Side-chain substitutions in a nanobody against a DUF2492 family protein

Target, a DUF2492 family protein from Bacteroidota: MQQITKGMNNIKHIHEVIFLIEKNNEQWTPEELIEAIGNTWGADVHFGACSGNAFPKENALNFLIDRQKVVLSEEAKVALHPSMQICGGHEGF

Starting nanobody (VHH): QWQLVESGGGLVQAGGSLRLSCTASGFTISDFIMGWYRQTAGNEREWVAAIYRRGSTYYADSVKGRFTISRDNAKNTVYLQMNSLKPEDTAVYYCAAMRLFTSSSSGLRRYWGQGTPVTVSS

In silico complex, binder last:
């Protein structure tokens, strides 16, 4: 469990999820977003920011909501937060 | 060049209504997430309402049920209908357009209008 484990070789930056959401402009529910992430990068994909441990795709949406990057629209679709900011390259948030 | 021009602000008594307009030139509003923000003296701009490229809307809790964002793509104009106004709604209101073109911070584009002041008297 300590070295390379299932999923640890398939790590993307969390900003890739932000861009995926933007390209798919409020089309997905939370469950559809998780499915789309898996279809895009594989079911075992994990995400990282500039610091902290990588986390599985199921945690991506809550991570982004907690940092005010993403919201649910009034139709319960995943969308960019209107005030979202992106740090320059390192810090995802 | 790209420009956003707000209008429709003014002085209104509490409980009253105003309709703000924001007309864009140099770009097409339906290509962007359009939003209204407001700012009081000494504070950061606070987001109020957004209309997304596909037409869905999102509101700050403080205005939900009282404010409605809408757009007319043929006029390249976004509106904010403000009802049941309170003195706490007093601010300069700004229109903005936002779009993320890449996954990097340099791909985030945000354009601002000059603002239209709203004063709600008690």
């Amino acid at each position: 469990m300590q070295q390379i484990t299932k999923g640890m070789n398939n790590i993307k930056h969390i900003h890739e999820v932000i861009f995926l959401i933007e390209k798919n402009n409020e089309q997905w529910t939370p469950e559809e977003l998780i499915e789309a992430i898996g279809n895009t990068w594989g079911a075992d994909v994990h995400f990282g920011a500039c610091s902290g441990n990588a986390f599985p795709k199921e945690n991506a949406l809550n991570f982004l909501i907690d940092r005010q990057k993403v919201v649910l629209s009034e139709e319960a679709k995943v969308a960019l937060h209107p005030s979202m900011q992106i740090c320059g390259g390192h810090e995802g948030f | 060049q790209w420009q956003l021009v707000e209008s429709g602000g003014g002085l209104v008594q509490a409980g009253g209504s105003l309709r703000l307009s924001c007309t864009a030139s140099g770009f097409t509003i339906s290509d962007f997430i359009m939003g209204w923000y407001r700012q009081t003296a000494g504070n950061e701009r606070e987001w109020v309402a957004a209309i997304y490229r596909r037409g869905s809307t999102y509101y700050a809790d403080s205005v939900k049920g009282r404010f409605t964002i809408s757009r007319d793509n043929a006029k390249n104009t976004v509106y904010l209908q403000m009802n049941s106004l309170k003195p706490e709604d007093t601010a300069v209101y700004y229109c903005a357009a936002m779009r993320l073109f890449t996954s990097s911070s340099s791909g985030l584009r945000r354009y601002w209008g000059q603002g239209t002041p709203v004063t709600v008297s008690s």

The site has two parts. A target helix presents the acids E16 and E22 beside hydrophobic I18 and F19, then leads into a loop at N25 and E26. Nearby, strands and loops from V71 to I86 offer an acidic turn at E74 and E75 and a nonpolar stretch of L80, P82, M84 and I86. The binder's CDR3 starts out over the helix and the nonpolar stretch, while CDR2 reaches from target E22 across to E74.

Every structure and outcome here is a computational prediction, with no experimental confirmation. Numbering is sequential along each chain and follows no antibody scheme. Each trial makes substitutions in the best binder so far, called the reference.

1. R54G/T102G removes two side chains. R54 rests against target N25 and Q27 and makes a backbone hydrogen bond to E26, while T102 only grazes target F19. Predicted affinity stands about level with that of the reference, so the starting design stays. G54 keeps just a faint contact with target Q27, G102 still brushes F19, and binder R53 gains a salt bridge to target E26. Neither removed side chain seems essential, though the new bridge may mask a loss.

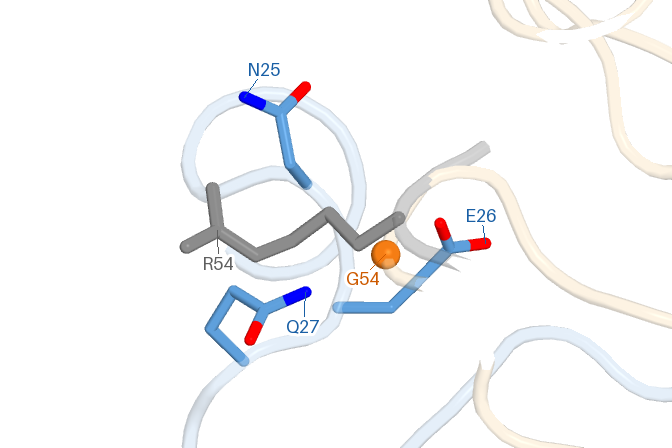
R54G beside target N25, E26 and Q27, with the old side chain gray, the new residue orange and the target's residues blue. Each close-up shows one of several predicted models, with close polar atoms joined by dashes; the discussion ignores those that don't recur across predictions.

2. Y58N/R110L changes a tyrosine lying against target V71 and P82 and an arginine that hydrogen-bonds to the target backbone at P82 and M84. The prediction is for greatly weakened binding, and the pair is dropped. The variant cannot be placed reliably, so its contacts are unknown. Leucine's side chain cannot donate hydrogen bonds, and taking two partners away from target P82 at once is a plausible cause.

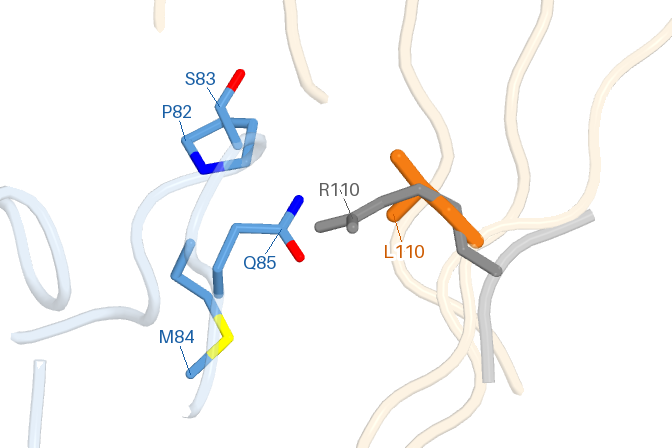
R110L, overlaid on the reference pose, with target P82, S83, M84 and Q85.

3. R54N/M98F revisits the arginine beside target N25, E26 and Q27 and replaces a methionine touching target L80, P82 and M84. Predicted binding goes up, and this becomes the reference. N54 hydrogen-bonds to the backbone of target N25, and F98 sits against target L80 and P82. A rigid aromatic ring may suit that nonpolar surface, and a short amide the exposed loop backbone, but their contributions cannot be separated.

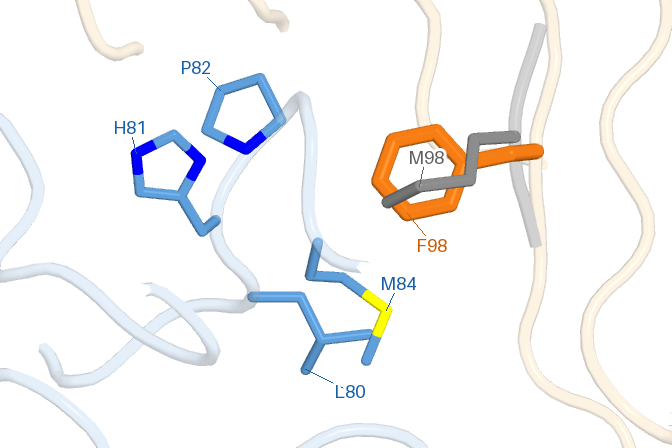
M98F with target L80, H81, P82 and M84.

4. N54R/Y58R replaces the asparagine bonded to target N25 and the tyrosine on target V71 and P82. Modelled affinity stands below that of the reference, which is kept. R54 only skims target Q27. R58 retains target V71 and bonds to the L72 backbone, but leaves P82. The lost N25 bond, the reduced cover over P82, or both could be responsible.

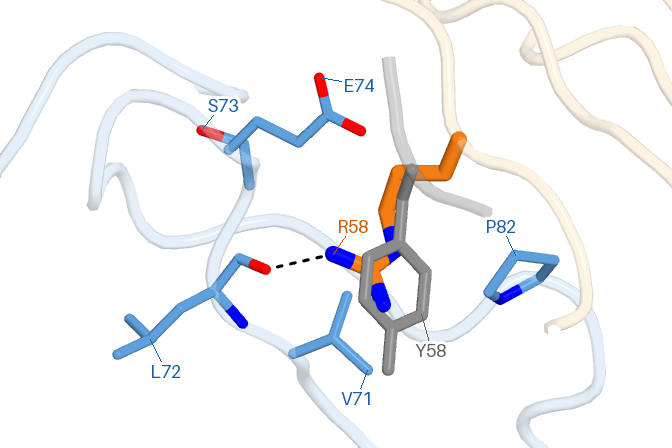
Y58R with target V71, L72, S73, E74 and P82.

5. R53E/R110N replaces two arginines. R53 forms salt bridges with target E22 and E26, and R110 bonds to the target backbone at P82 and M84. Binding is predicted to be far weaker, so neither substitution is kept. No dependable pose emerges. Glutamate probably faces repulsion from the two target acids, and asparagine may be too short to reach the backbone that R110 holds.

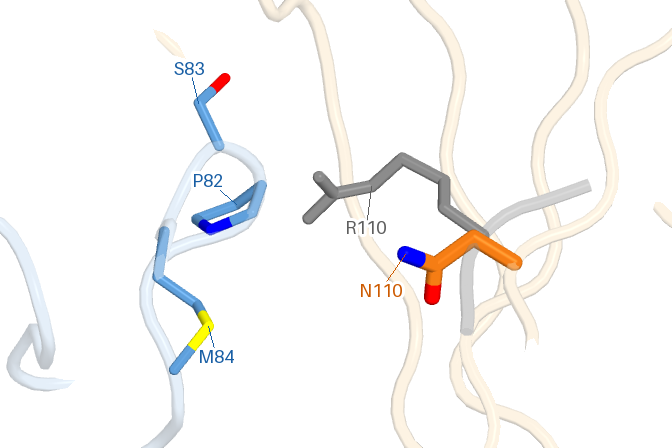
R110N, overlaid on the reference pose, with target P82, S83 and M84.

6. Y59I/S103R changes a tyrosine against target E74 and a serine that touches target H15, E16 and F19, with a hydrogen bond to E16. Computed binding goes up, and both substitutions enter the reference. R103 lies against target E16 and F19 and forms a salt bridge with E16, while the I59 backbone bonds to target E74. Pairing a positive charge with the acidic helix is an attractive explanation, although position 59 changes too and nearby CDR2 contacts rearrange.

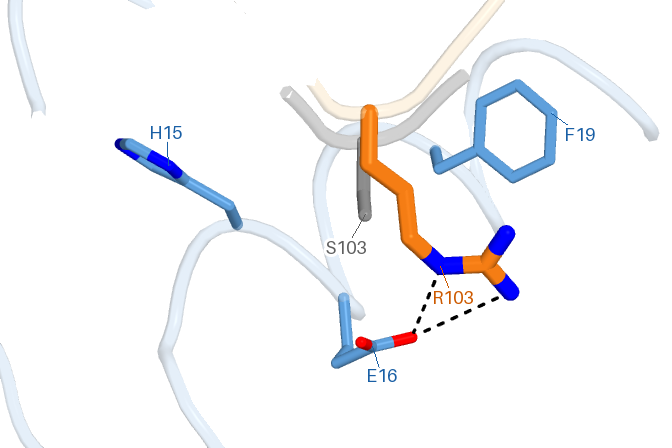
S103R with target H15, E16 and F19.

7. I33L/F98S alters two residues touching target L80, of which F98 also covers P82 and M84 in the current model. Predicted affinity falls far below that of the reference, and the pair is discarded. The binder shifts, L33 only brushes target P82, and S98 finds no stable partner. A small polar serine probably leaves the hydrophobic patch poorly covered, and leucine's different branching may add to the cost.

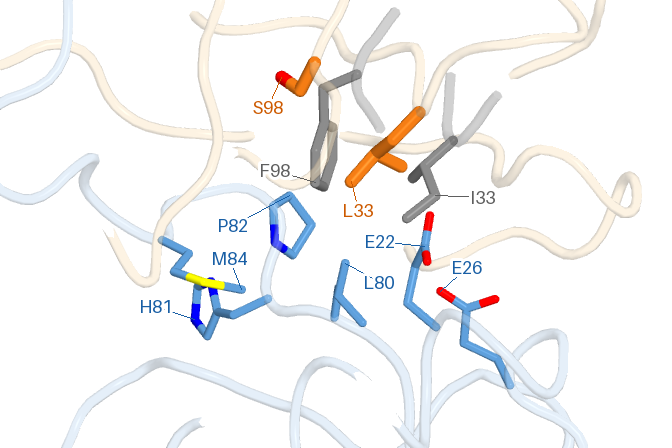
I33L/F98S with target E22, E26, L80, H81, P82 and M84.

8. T57Y/L100Y introduces two tyrosines. T57 bonds through its backbone to target E74 and E75, and L100 sits among target F19, E22 and I86. The computed call is much weaker binding, so the reference holds. Y57 keeps the backbone bond to target E74 and leans on that residue, while Y100 touches target I18, F19, E22 and I86. These contacts do not explain so large a drop, though the rings may be too bulky to fit comfortably.

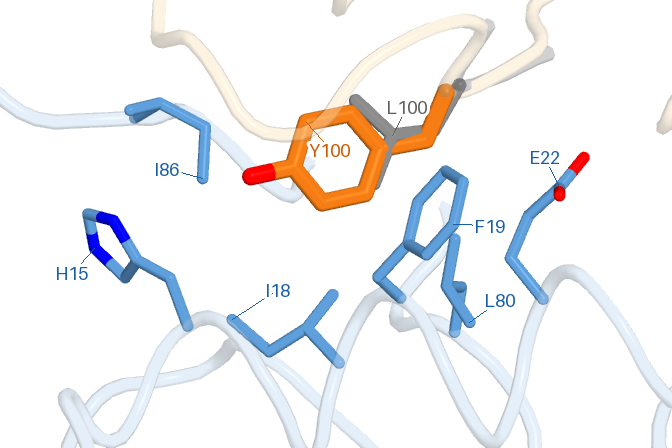
L100Y with target H15, I18, F19, E22, L80 and I86.

9. L100H/T102N changes the same leucine, on target F19, E22 and I86, along with the threonine at the edge of F19. Predicted binding goes down sharply, and the reference is unchanged. The pose is too uncertain to assign contacts. Since glycine at 102 is tolerated in trial 1, the likelier culprit is a polar histidine in a largely nonpolar spot, but that remains an inference.

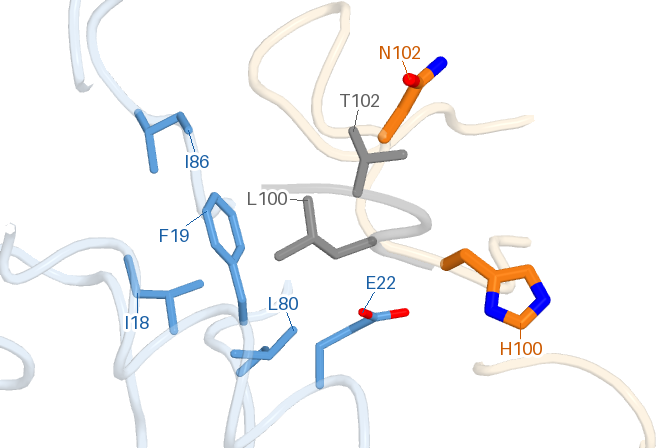
L100H/T102N with target I18, F19, E22, L80 and I86.

10. S56A/R103K changes a serine against target E75 and the arginine that touches target F19 and pairs with E16. Expected affinity stands below that of the reference, so neither is adopted. A56 has almost no contact with target E75, whereas K103 keeps both target partners and the salt bridge. Position 56 may prefer a polar group, or arginine's flat guanidinium may fit better than lysine's amine. Binder R53 also loses its contacts with target N25.

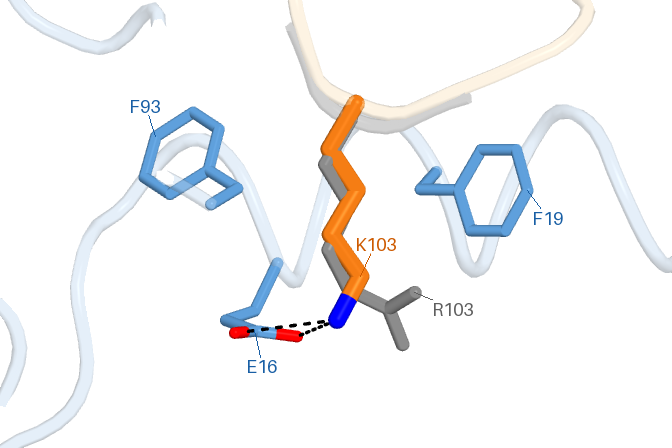
R103K with target E16, F19 and F93.

11. A50P/T102V replaces an alanine against target P82 and the threonine grazing target F19. Binding is predicted to weaken, and the pair is set aside. P50 still touches target P82, and V102 makes no consistent contact. The direct contacts offer little explanation, but proline lacks a backbone NH and may strain the binder strand leading into CDR2.

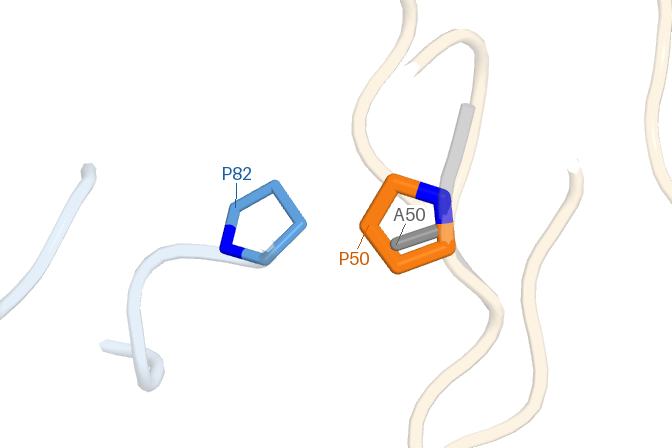
A50P with target P82.

12. R53L/Y58N changes the arginine that bridges target E22 and E26 and bonds to N25, plus the tyrosine on target V71 and P82. Modelled binding goes down, leaving the reference in place. L53 makes only glancing contact with target N25, and N58 bonds to the backbone of target L72. Losing the salt bridges is a likely cost, though this pair alone cannot separate it from losing the ring.

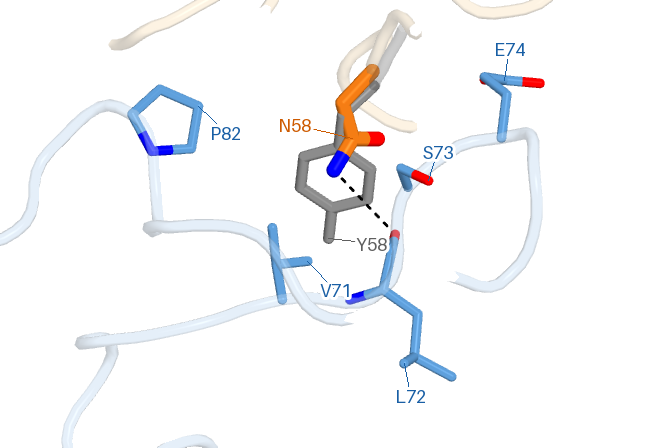
Y58N with target V71, L72, S73, E74 and P82.

13. S56N/Y58N puts asparagines in place of the serine beside target E75 and the tyrosine on target V71 and P82. Predicted affinity stands above that of the reference, and both are carried forward. N56 keeps the contact with target E75, while N58 bonds to the target L72 backbone and rests against S73. Small amides seem to suit this polar edge together. Because trials 2 and 12 also contain Y58N, their losses now point more toward R110L and R53L, although N58 is never tested alone.

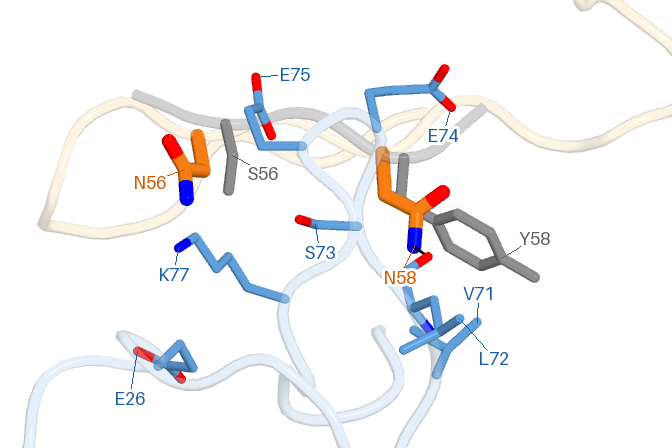
S56N/Y58N with target V71, L72, S73, E74, E75 and K77.

14. N54L/N56Q changes the asparagine bonded to the target N25 backbone and the one against target E75. The computed call is weaker binding, so both asparagines stay. L54 touches target N25 without the hydrogen bond. Q56 reaches further, bonding to target S73 and the E26 backbone and touching E75 and K77. Those additions may fail to offset a leucine in polar surroundings or the cost of ordering a longer side chain.

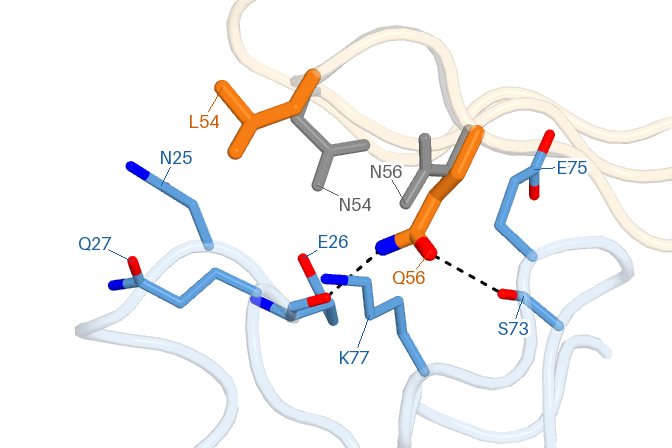
N54L/N56Q with target N25, E26, Q27, S73, E75 and K77.

15. Y52D/T102Y replaces a tyrosine that lies against target E26 and A79 and bonds to the L80 backbone, plus the threonine skimming target F19. Predicted binding drops steeply, and the pair is not kept. There is no trustworthy pose to inspect. Aspartate lacks the ring's reach and would bring a negative charge near target E26, which probably hurts, though added bulk at 102 could contribute.

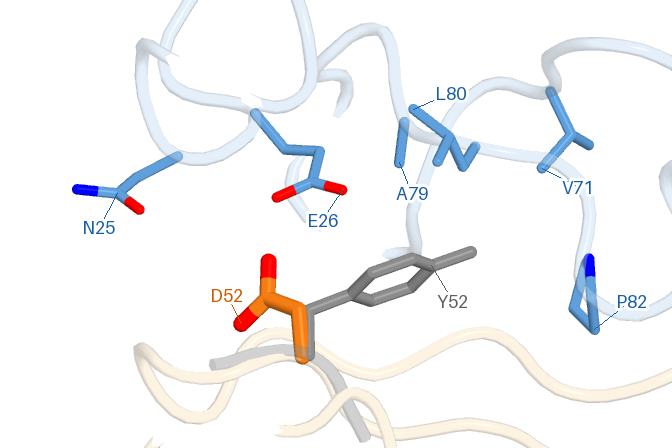
Y52D, overlaid on the reference pose, with target N25, E26, V71, A79, L80 and P82.

16. L108K/R110G changes a leucine against target M84 and the arginine bonded to the target backbone at P82 and M84. Modelled affinity stands below that of the reference, which is retained. The binder moves, leaving K108 just brushing target H90 and G110 just brushing target Q85. Binder F98 loses target P82, and binder R53 loses its bridge to target E22. This suggests that one or both replaced residues help hold the overall orientation.

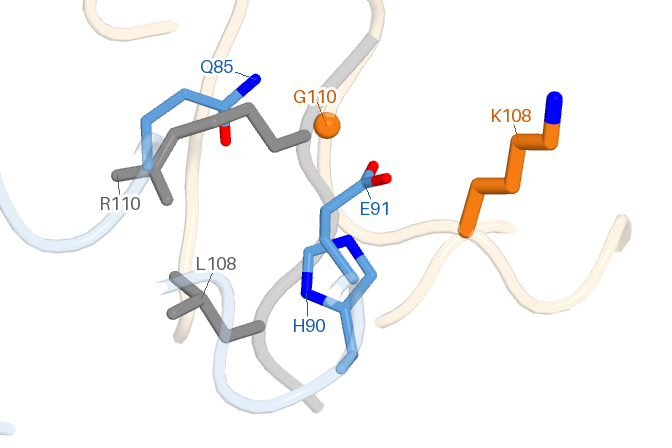
L108K/R110G with target Q85, H90 and E91, with the reference binder overlaid on the variant's pose.

The best design overall comes from trial 13 and carries R54N/S56N/Y58N/Y59I/M98F/S103R. It is predicted to bind far better than the start, and its interface is modelled with confidence.

Final nanobody: QWQLVESGGGLVQAGGSLRLSCTASGFTISDFIMGWYRQTAGNEREWVAAIYRNGNTNIADSVKGRFTISRDNAKNTVYLQMNSLKPEDTAVYYCAAFRLFTRSSSGLRRYWGQGTPVTVSS

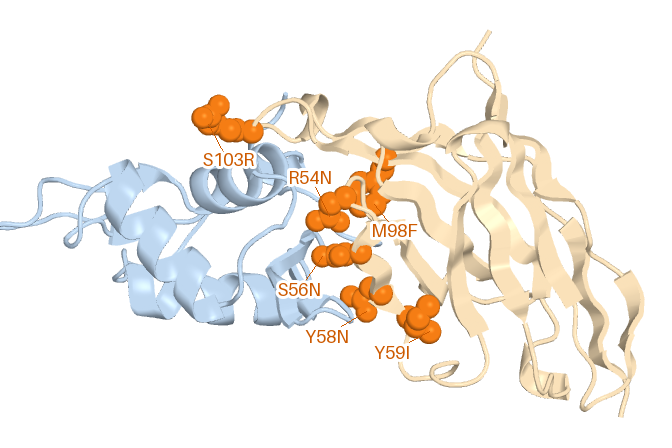
The whole final complex, with the target pale blue, the binder pale orange and the side chains that differ from the start as orange spheres.

Every trial changes two residues, so preferences at single positions are inferences. On the target's nonpolar surface, the predictions favor fitted hydrophobic cover: binder F98 over L80, P82 and M84, binder I33 on L80, binder A50 on P82 and binder L108 on M84. Binder L100 suits the space between target I18, F19 and I86. Framework residues Y37 and W47 also surround target P82 but are untested.

For the acidic helix, the predictions favor arginine, with binder R53 and the untested R99 facing target E22, and binder R103 facing target E16. They also favor hydrogen bonds to exposed target backbone, from binder Y52 to L80, R110 to P82 and M84, N54 to N25, and N58 to L72. N58 is favored in company with N56, while the binder backbone at 57 and 59 holds target E74.

The predictions argue against removing the arginines at binder positions 53 and 110, placing acids at 52 or 53, or putting proline at 50, a small polar residue at 98 or a polar ring at 100. Extra contacts alone are a poor guide, since the variants with Y100 and Q56 touch more of the target at those positions and are still predicted to bind less well.